The target is a bacterial Cro/Cl family transcriptional regulator.

Target sequence: MTPEQALEKAILLAGGTSALSRCLGISSQAISQWSVVPAVRVNAVVKATGGKVKANQLRPDVFGAHSAA

Starting binder sequence: SPEEEAKKRRYARLVMEYLEDAMAQEENEEFMSFASKLGLAKPSQFKKLKKLIKEVIEEMGDEIVKVLDKEGDIEKGLEKVMKLVMKRALSR

The predicted pose of the binder on its target:
Amino acid sequence: MTPEQALEKAILLAGGTSALSRCLGISSQAISQWSVVPAVRVNAVVKATGGKVKANQLRPDVFGAHSAA
Amino acid sequence: SPEEEAKKRRYARLVMEYLEDAMAQEENEEFMSFASKLGLAKPSQFKKLKKLIKEVIEEMGDEIVKVLDKEGDIEKGLEKVMKLVMKRALSR
């Protein structure tokens, strides 16, 4: 799953762009400009999906070395 | 070294990403205050603001790496770097 696909899945799980924007406290227009989740937003997006999308799926370039332990 | 150059480019991209996220949120009080001090706080001026900040980030490549490597927490590190970038941009 690409980071772009992980963002699309997170939007679907949150209930749409408008629902995700309310969870994050930012505008839906701001989210619509993303191609991938910005690094500073990753933790909030993970929470908005109830943990079903993981940080290393959203940004493997930043969180990909995360230990599985 | 090739590894250090790659790290500089990766970190510079993360800092620009933070900027673009802050610009998309006009309610970011600290960022909007900074943009206002430069006279670039309106959305029509954001292309010029991005260009200025990109130049400052490129000038600060080594300093950005030092701060992000020292911090360890990428979210906190990016916040620190952006404050330093804003300070440098206001000093130009």

All structures and effects on binding described here are computed predictions, and none has been tested by experiment.

The first mutant makes the substitution Q25D in the starting binder, which is the incumbent, or best design so far. Binder residue Q25 lies in the loop after helix 1, resting against the target's I26 and hydrogen bonding to its R41. Carrying Q25D, the binder is predicted to attach about as firmly as before, and the incumbent stays. The shorter aspartate only grazes I26 and R41, so its negative charge near the arginine may offset the lost hydrogen bond.

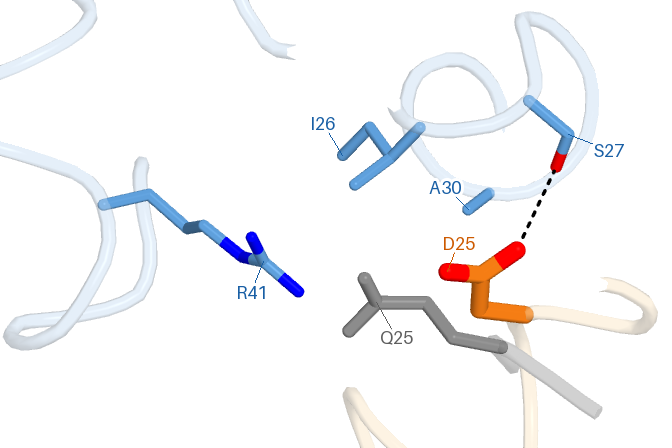
Q25D is shown with the old side chain in gray, the new one in orange, and target residues I26, S27, A30 and R41 in blue. The close-ups each come from a single predicted structure, whose polar contacts are dashed; only those that persist from model to model count as bonds in the text.

D21Q alters a helix 1 aspartate that lies against the target's P38 and R41 and forms a salt bridge with the latter. Swapping in glutamine is expected to leave a far weaker binder, so D21 is kept. The mutant has no reliable modeled position on the target. Glutamine can hydrogen bond but is longer and uncharged, and the loss of the salt bridge is a likely cause.

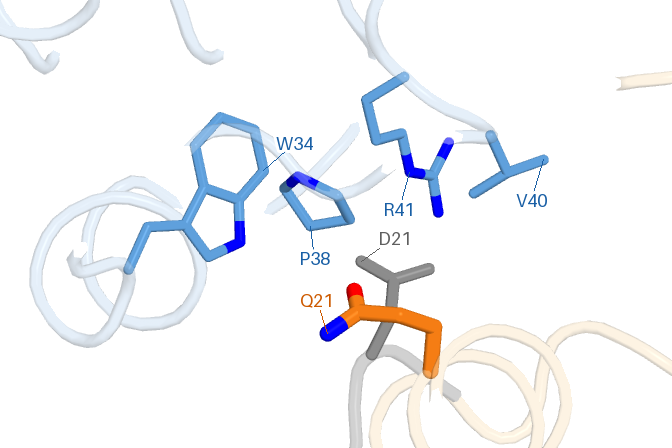
D21Q is shown with target residues W34, P38, V40 and R41.

One helical turn earlier, E17F replaces a glutamate that touches the target's P38 and forms a salt bridge with its R59. The sequence containing E17F is predicted to bind much more loosely and is set aside. No dependable complex emerges, plausibly because a phenyl ring offers R59 no countercharge.

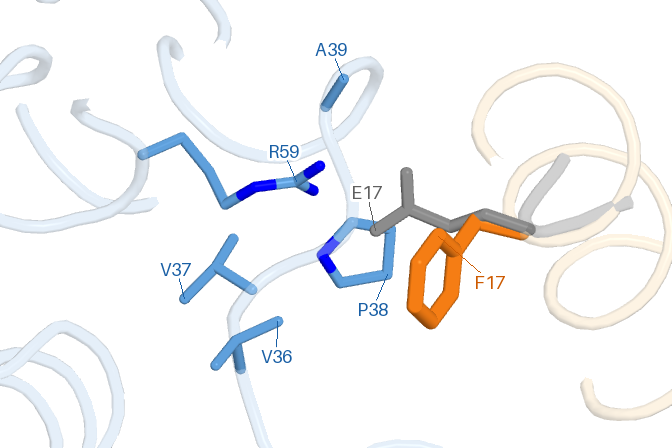
E17F is overlaid on the incumbent's pose, near target residues P38, A39 and R59.

E17W puts tryptophan in place of the same glutamate, beside the target's P38 and R59. Against the incumbent, this mutant is computed to be far worse. Its placement is uncertain, but the result suggests that a larger ring with a hydrogen bond donor cannot stand in for the carboxylate.

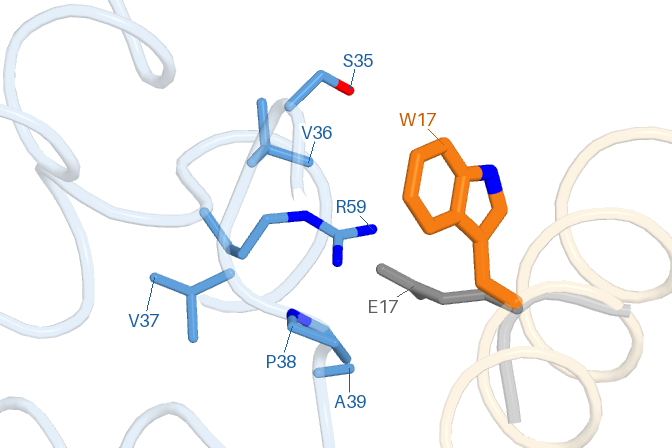
E17W is overlaid on the incumbent's pose, near target residues S35, P38 and R59.

E17L exchanges the binder's partner for R59 for a medium-sized aliphatic residue. Relative to the incumbent, it greatly weakens the predicted association, and no bound arrangement can be trusted. Since leucine is smaller than either aromatic residue, ring bulk alone is unlikely to explain the earlier losses.

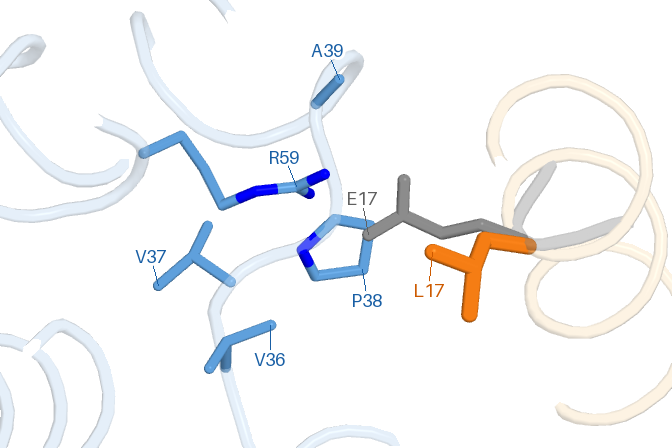
E17L is overlaid on the incumbent's pose, near target residues V37, P38 and R59.

E17Y presents a ring tipped with a hydroxyl where glutamate meets the target's P38 and R59. Carrying it, the binder is expected to attach far less firmly. The complex is again poorly defined, and a neutral polar group appears to be no replacement for a charge.

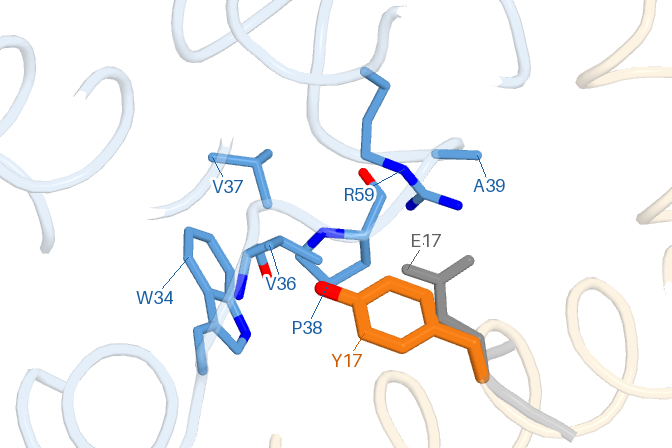
E17Y is overlaid on the incumbent's pose, near target residues W34, P38 and R59.

E17R reverses the charge that pairs with the target's R59. Swapping in arginine gives a weaker predicted binder, with no settled position on the target. A lost salt bridge and repulsion from R59 would account for a decline, though not for its being milder than with the neutral residues.

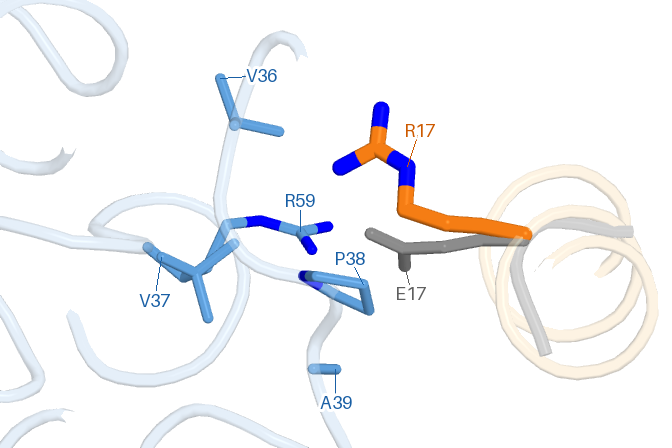
E17R is overlaid on the incumbent's pose, near target residues P38, A39 and R59.

E17D keeps the charge facing the target's R59 and shortens the side chain by one methylene group. This sequence is predicted to bind much more loosely, so E17 remains in the incumbent. No reliable complex is available to inspect, but charge alone seems insufficient: the carboxylate probably needs glutamate's reach as well.

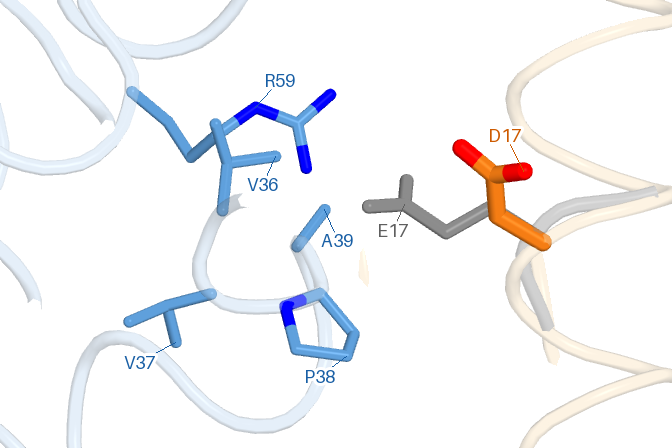
E17D is overlaid on the incumbent's pose, near target residues P38, A39 and R59.

Back in the binder's loop, Q25R replaces the glutamine that contacts the target's I26 and R41. The computed comparison with the incumbent comes out worse, and Q25 stays. The mutant cannot be placed with confidence. A long, positive side chain may be unwelcome so close to R41.

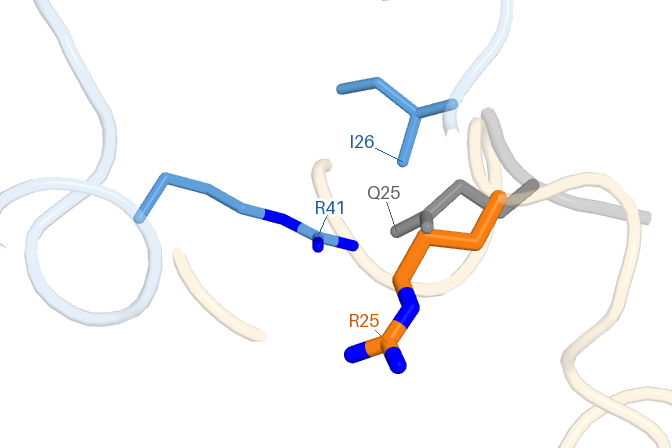
Q25R is overlaid on the incumbent's pose, near target residues I26 and R41.

E26P changes the neighboring loop residue, a glutamate with no consistent contact with the target. Relative to the incumbent, it strengthens the predicted association, and this mutant becomes the incumbent. The proline makes no consistent contact either, although the binder's E75 now rests against the target's N43. Proline restricts the backbone, so it may help indirectly by holding the loop in a shape suited to binding.

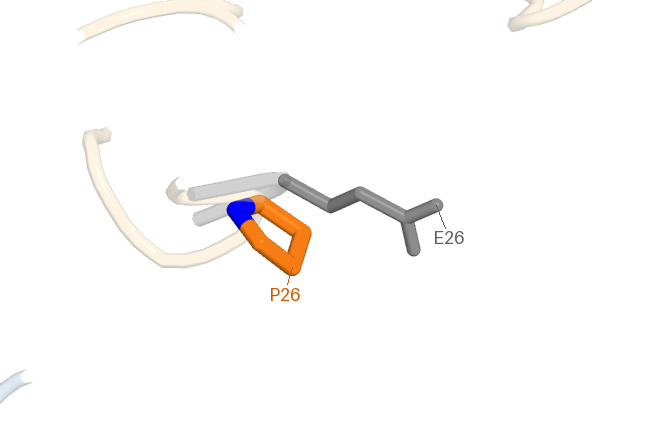
E26P is shown with no target residue close enough to be drawn.

With P26 in place, E75V alters a helix 4 glutamate that touches the target's V40 and N43 and hydrogen bonds to the side chain and backbone of N43. Carrying E75V, the binder is expected to attach with about equal firmness, and the substitution is not adopted. Valine keeps only the V40 contact, while the binder's R10 gains a hydrogen bond to the backbone of the target's D61. Either the bonds to N43 contribute little or the new one may compensate.

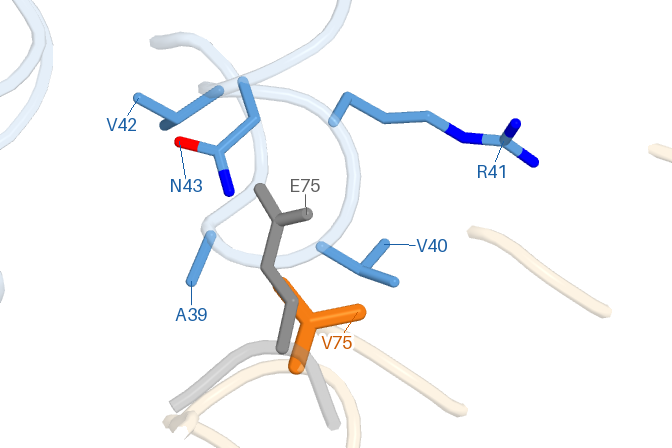
E75V is shown with target residues A39, V40, R41, V42 and N43.

D21T replaces the aspartate that, in this incumbent, lies against the target's R41 and pairs with its charge. Swapping in threonine is predicted to leave a far weaker binder, and D21 again stays. No trustworthy complex results. With both a long and a short neutral residue faring badly, the missing charge is the simplest explanation.

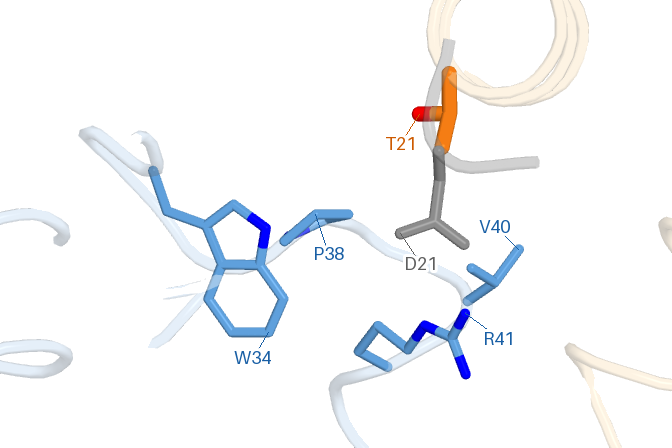
D21T is shown with target residues W34, P38, V40 and R41.

Q25D is now made in the P26 background, where the binder's Q25 touches only the target's I26. The sequence containing it is predicted to bind more loosely than the incumbent and is dropped. The aspartate leaves I26, hydrogen bonds to the target's S27 and rests against its A30. These contacts do not by themselves explain the decline.

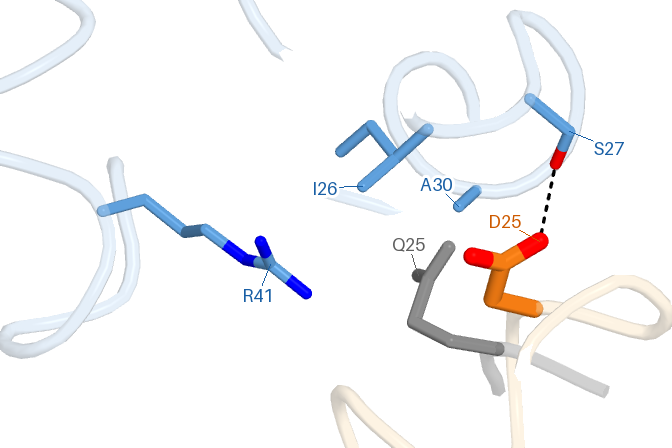
Q25D is shown with target residues I26, S27, A30 and R41.

L14E introduces a charge at a helix 1 leucine that sits against the target's V62. Compared with the incumbent, the mutant is computed to be far worse, so L14 is retained. Its binding geometry is unresolved. Pressing a carboxylate against valine would probably cost it its surrounding water while giving up a hydrophobic contact.

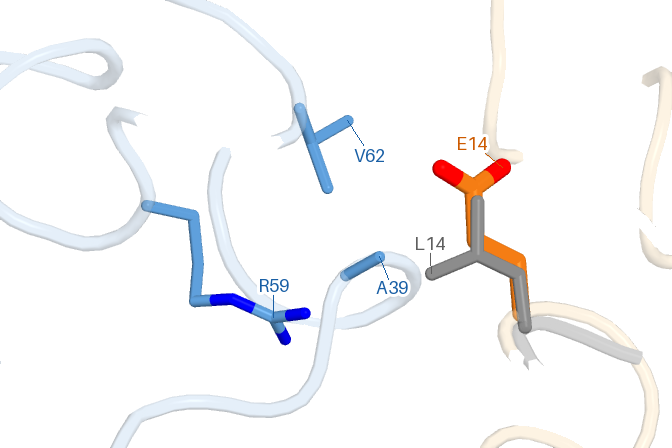
L14E is shown with target residues A39, R59 and V62.

Y18A trims a helix 1 tyrosine that leans on the target's V40. Relative to the incumbent, it strengthens the modeled association and is carried forward with E26P. Alanine still touches V40, and contacts seen in the starting design return: binder D21 with target P38, and binder L78 with target V40. The smaller side chain may let helices 1 and 4 settle closer to the target.

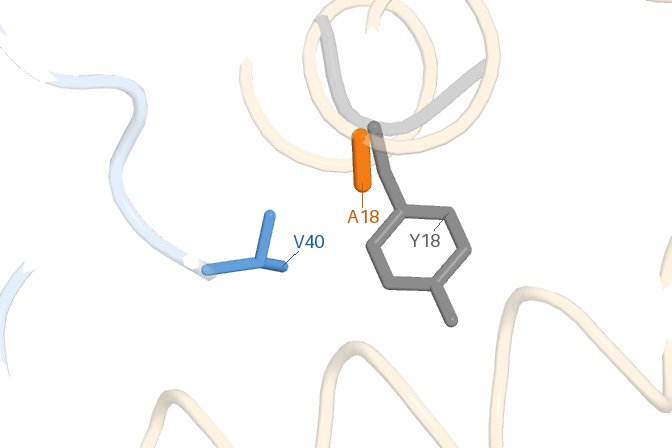
Y18A is shown with target residue V40.

Q25D is next made alongside A18 and P26, with the binder's Q25 still resting on the target's I26. Carrying it, this binder is predicted to attach more firmly and becomes the incumbent. D25 hydrogen bonds to both the backbone and side chain of the target's S27 and touches its A30. The binder's A24 and P26 now meet the target's Q33 and Q29, respectively. Its D21 gains a hydrogen bond to the target's W34 and stops packing against R41, while keeping that salt bridge.

The same substitution is thus neutral, harmful or helpful in the predictions, depending on background. The latter two backgrounds differ only by Y18A, which suggests that removing the tyrosine ring lets the loop sit where aspartate can engage S27 fully.

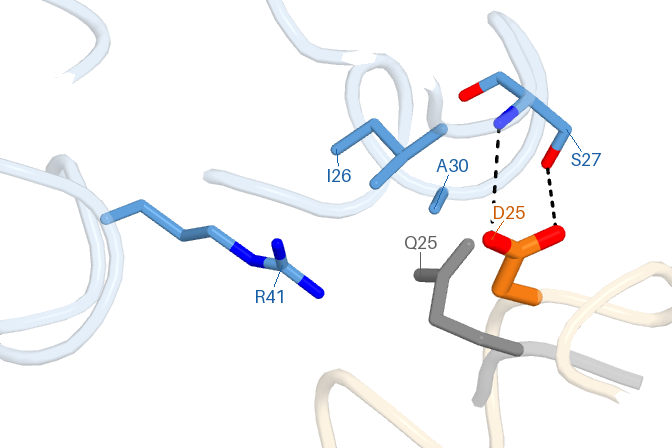
Q25D is shown with target residues I26, S27, A30 and R41.

The best design of the series combines Y18A, Q25D and E26P. It is predicted to bind far better than the starting design, and its interface is modeled with confidence.

Final binder sequence: SPEEEAKKRRYARLVMEALEDAMADPENEEFMSFASKLGLAKPSQFKKLKKLIKEVIEEMGDEIVKVLDKEGDIEKGLEKVMKLVMKRALSR

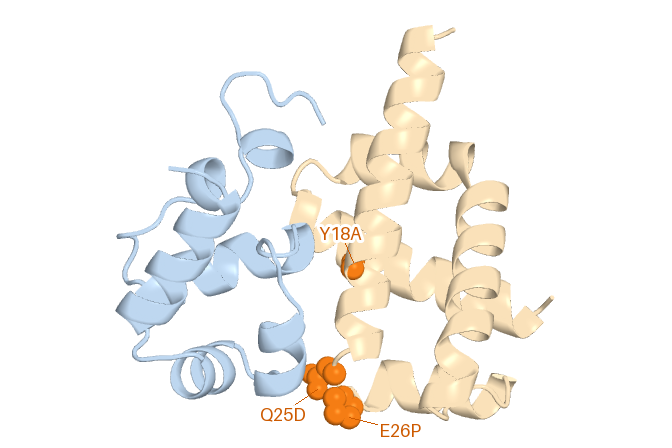
The whole final complex is shown with the target in pale blue, the binder in pale orange, and the side chains that differ from the start as orange spheres.

Against this target, the predictions favor a binder anchored by helix 1. Binder position 14 suits a hydrophobic residue such as leucine against the target's V62. Position 17 calls for glutamate, which pairs with the target's R59, lies against P38 and hydrogen bonds to the backbone of A39. Position 21 calls for aspartate, which engages the target's R41 and W34. Between them, position 18 does better with a small alanine than with tyrosine against the target's V40.

In the binder's loop, the predictions favor proline at 26 and, once A18 is also present, aspartate at 25 to bond with the target's S27. On helix 4, I74 covers the target's V62 and F63, and L78 covers its A39 and V40, although neither binder residue is varied here. Position 75 accepts glutamate or valine. The changes to avoid are a negative charge at 14, removing, reversing or shortening the acid at 17, a neutral residue at 21, and arginine at 25.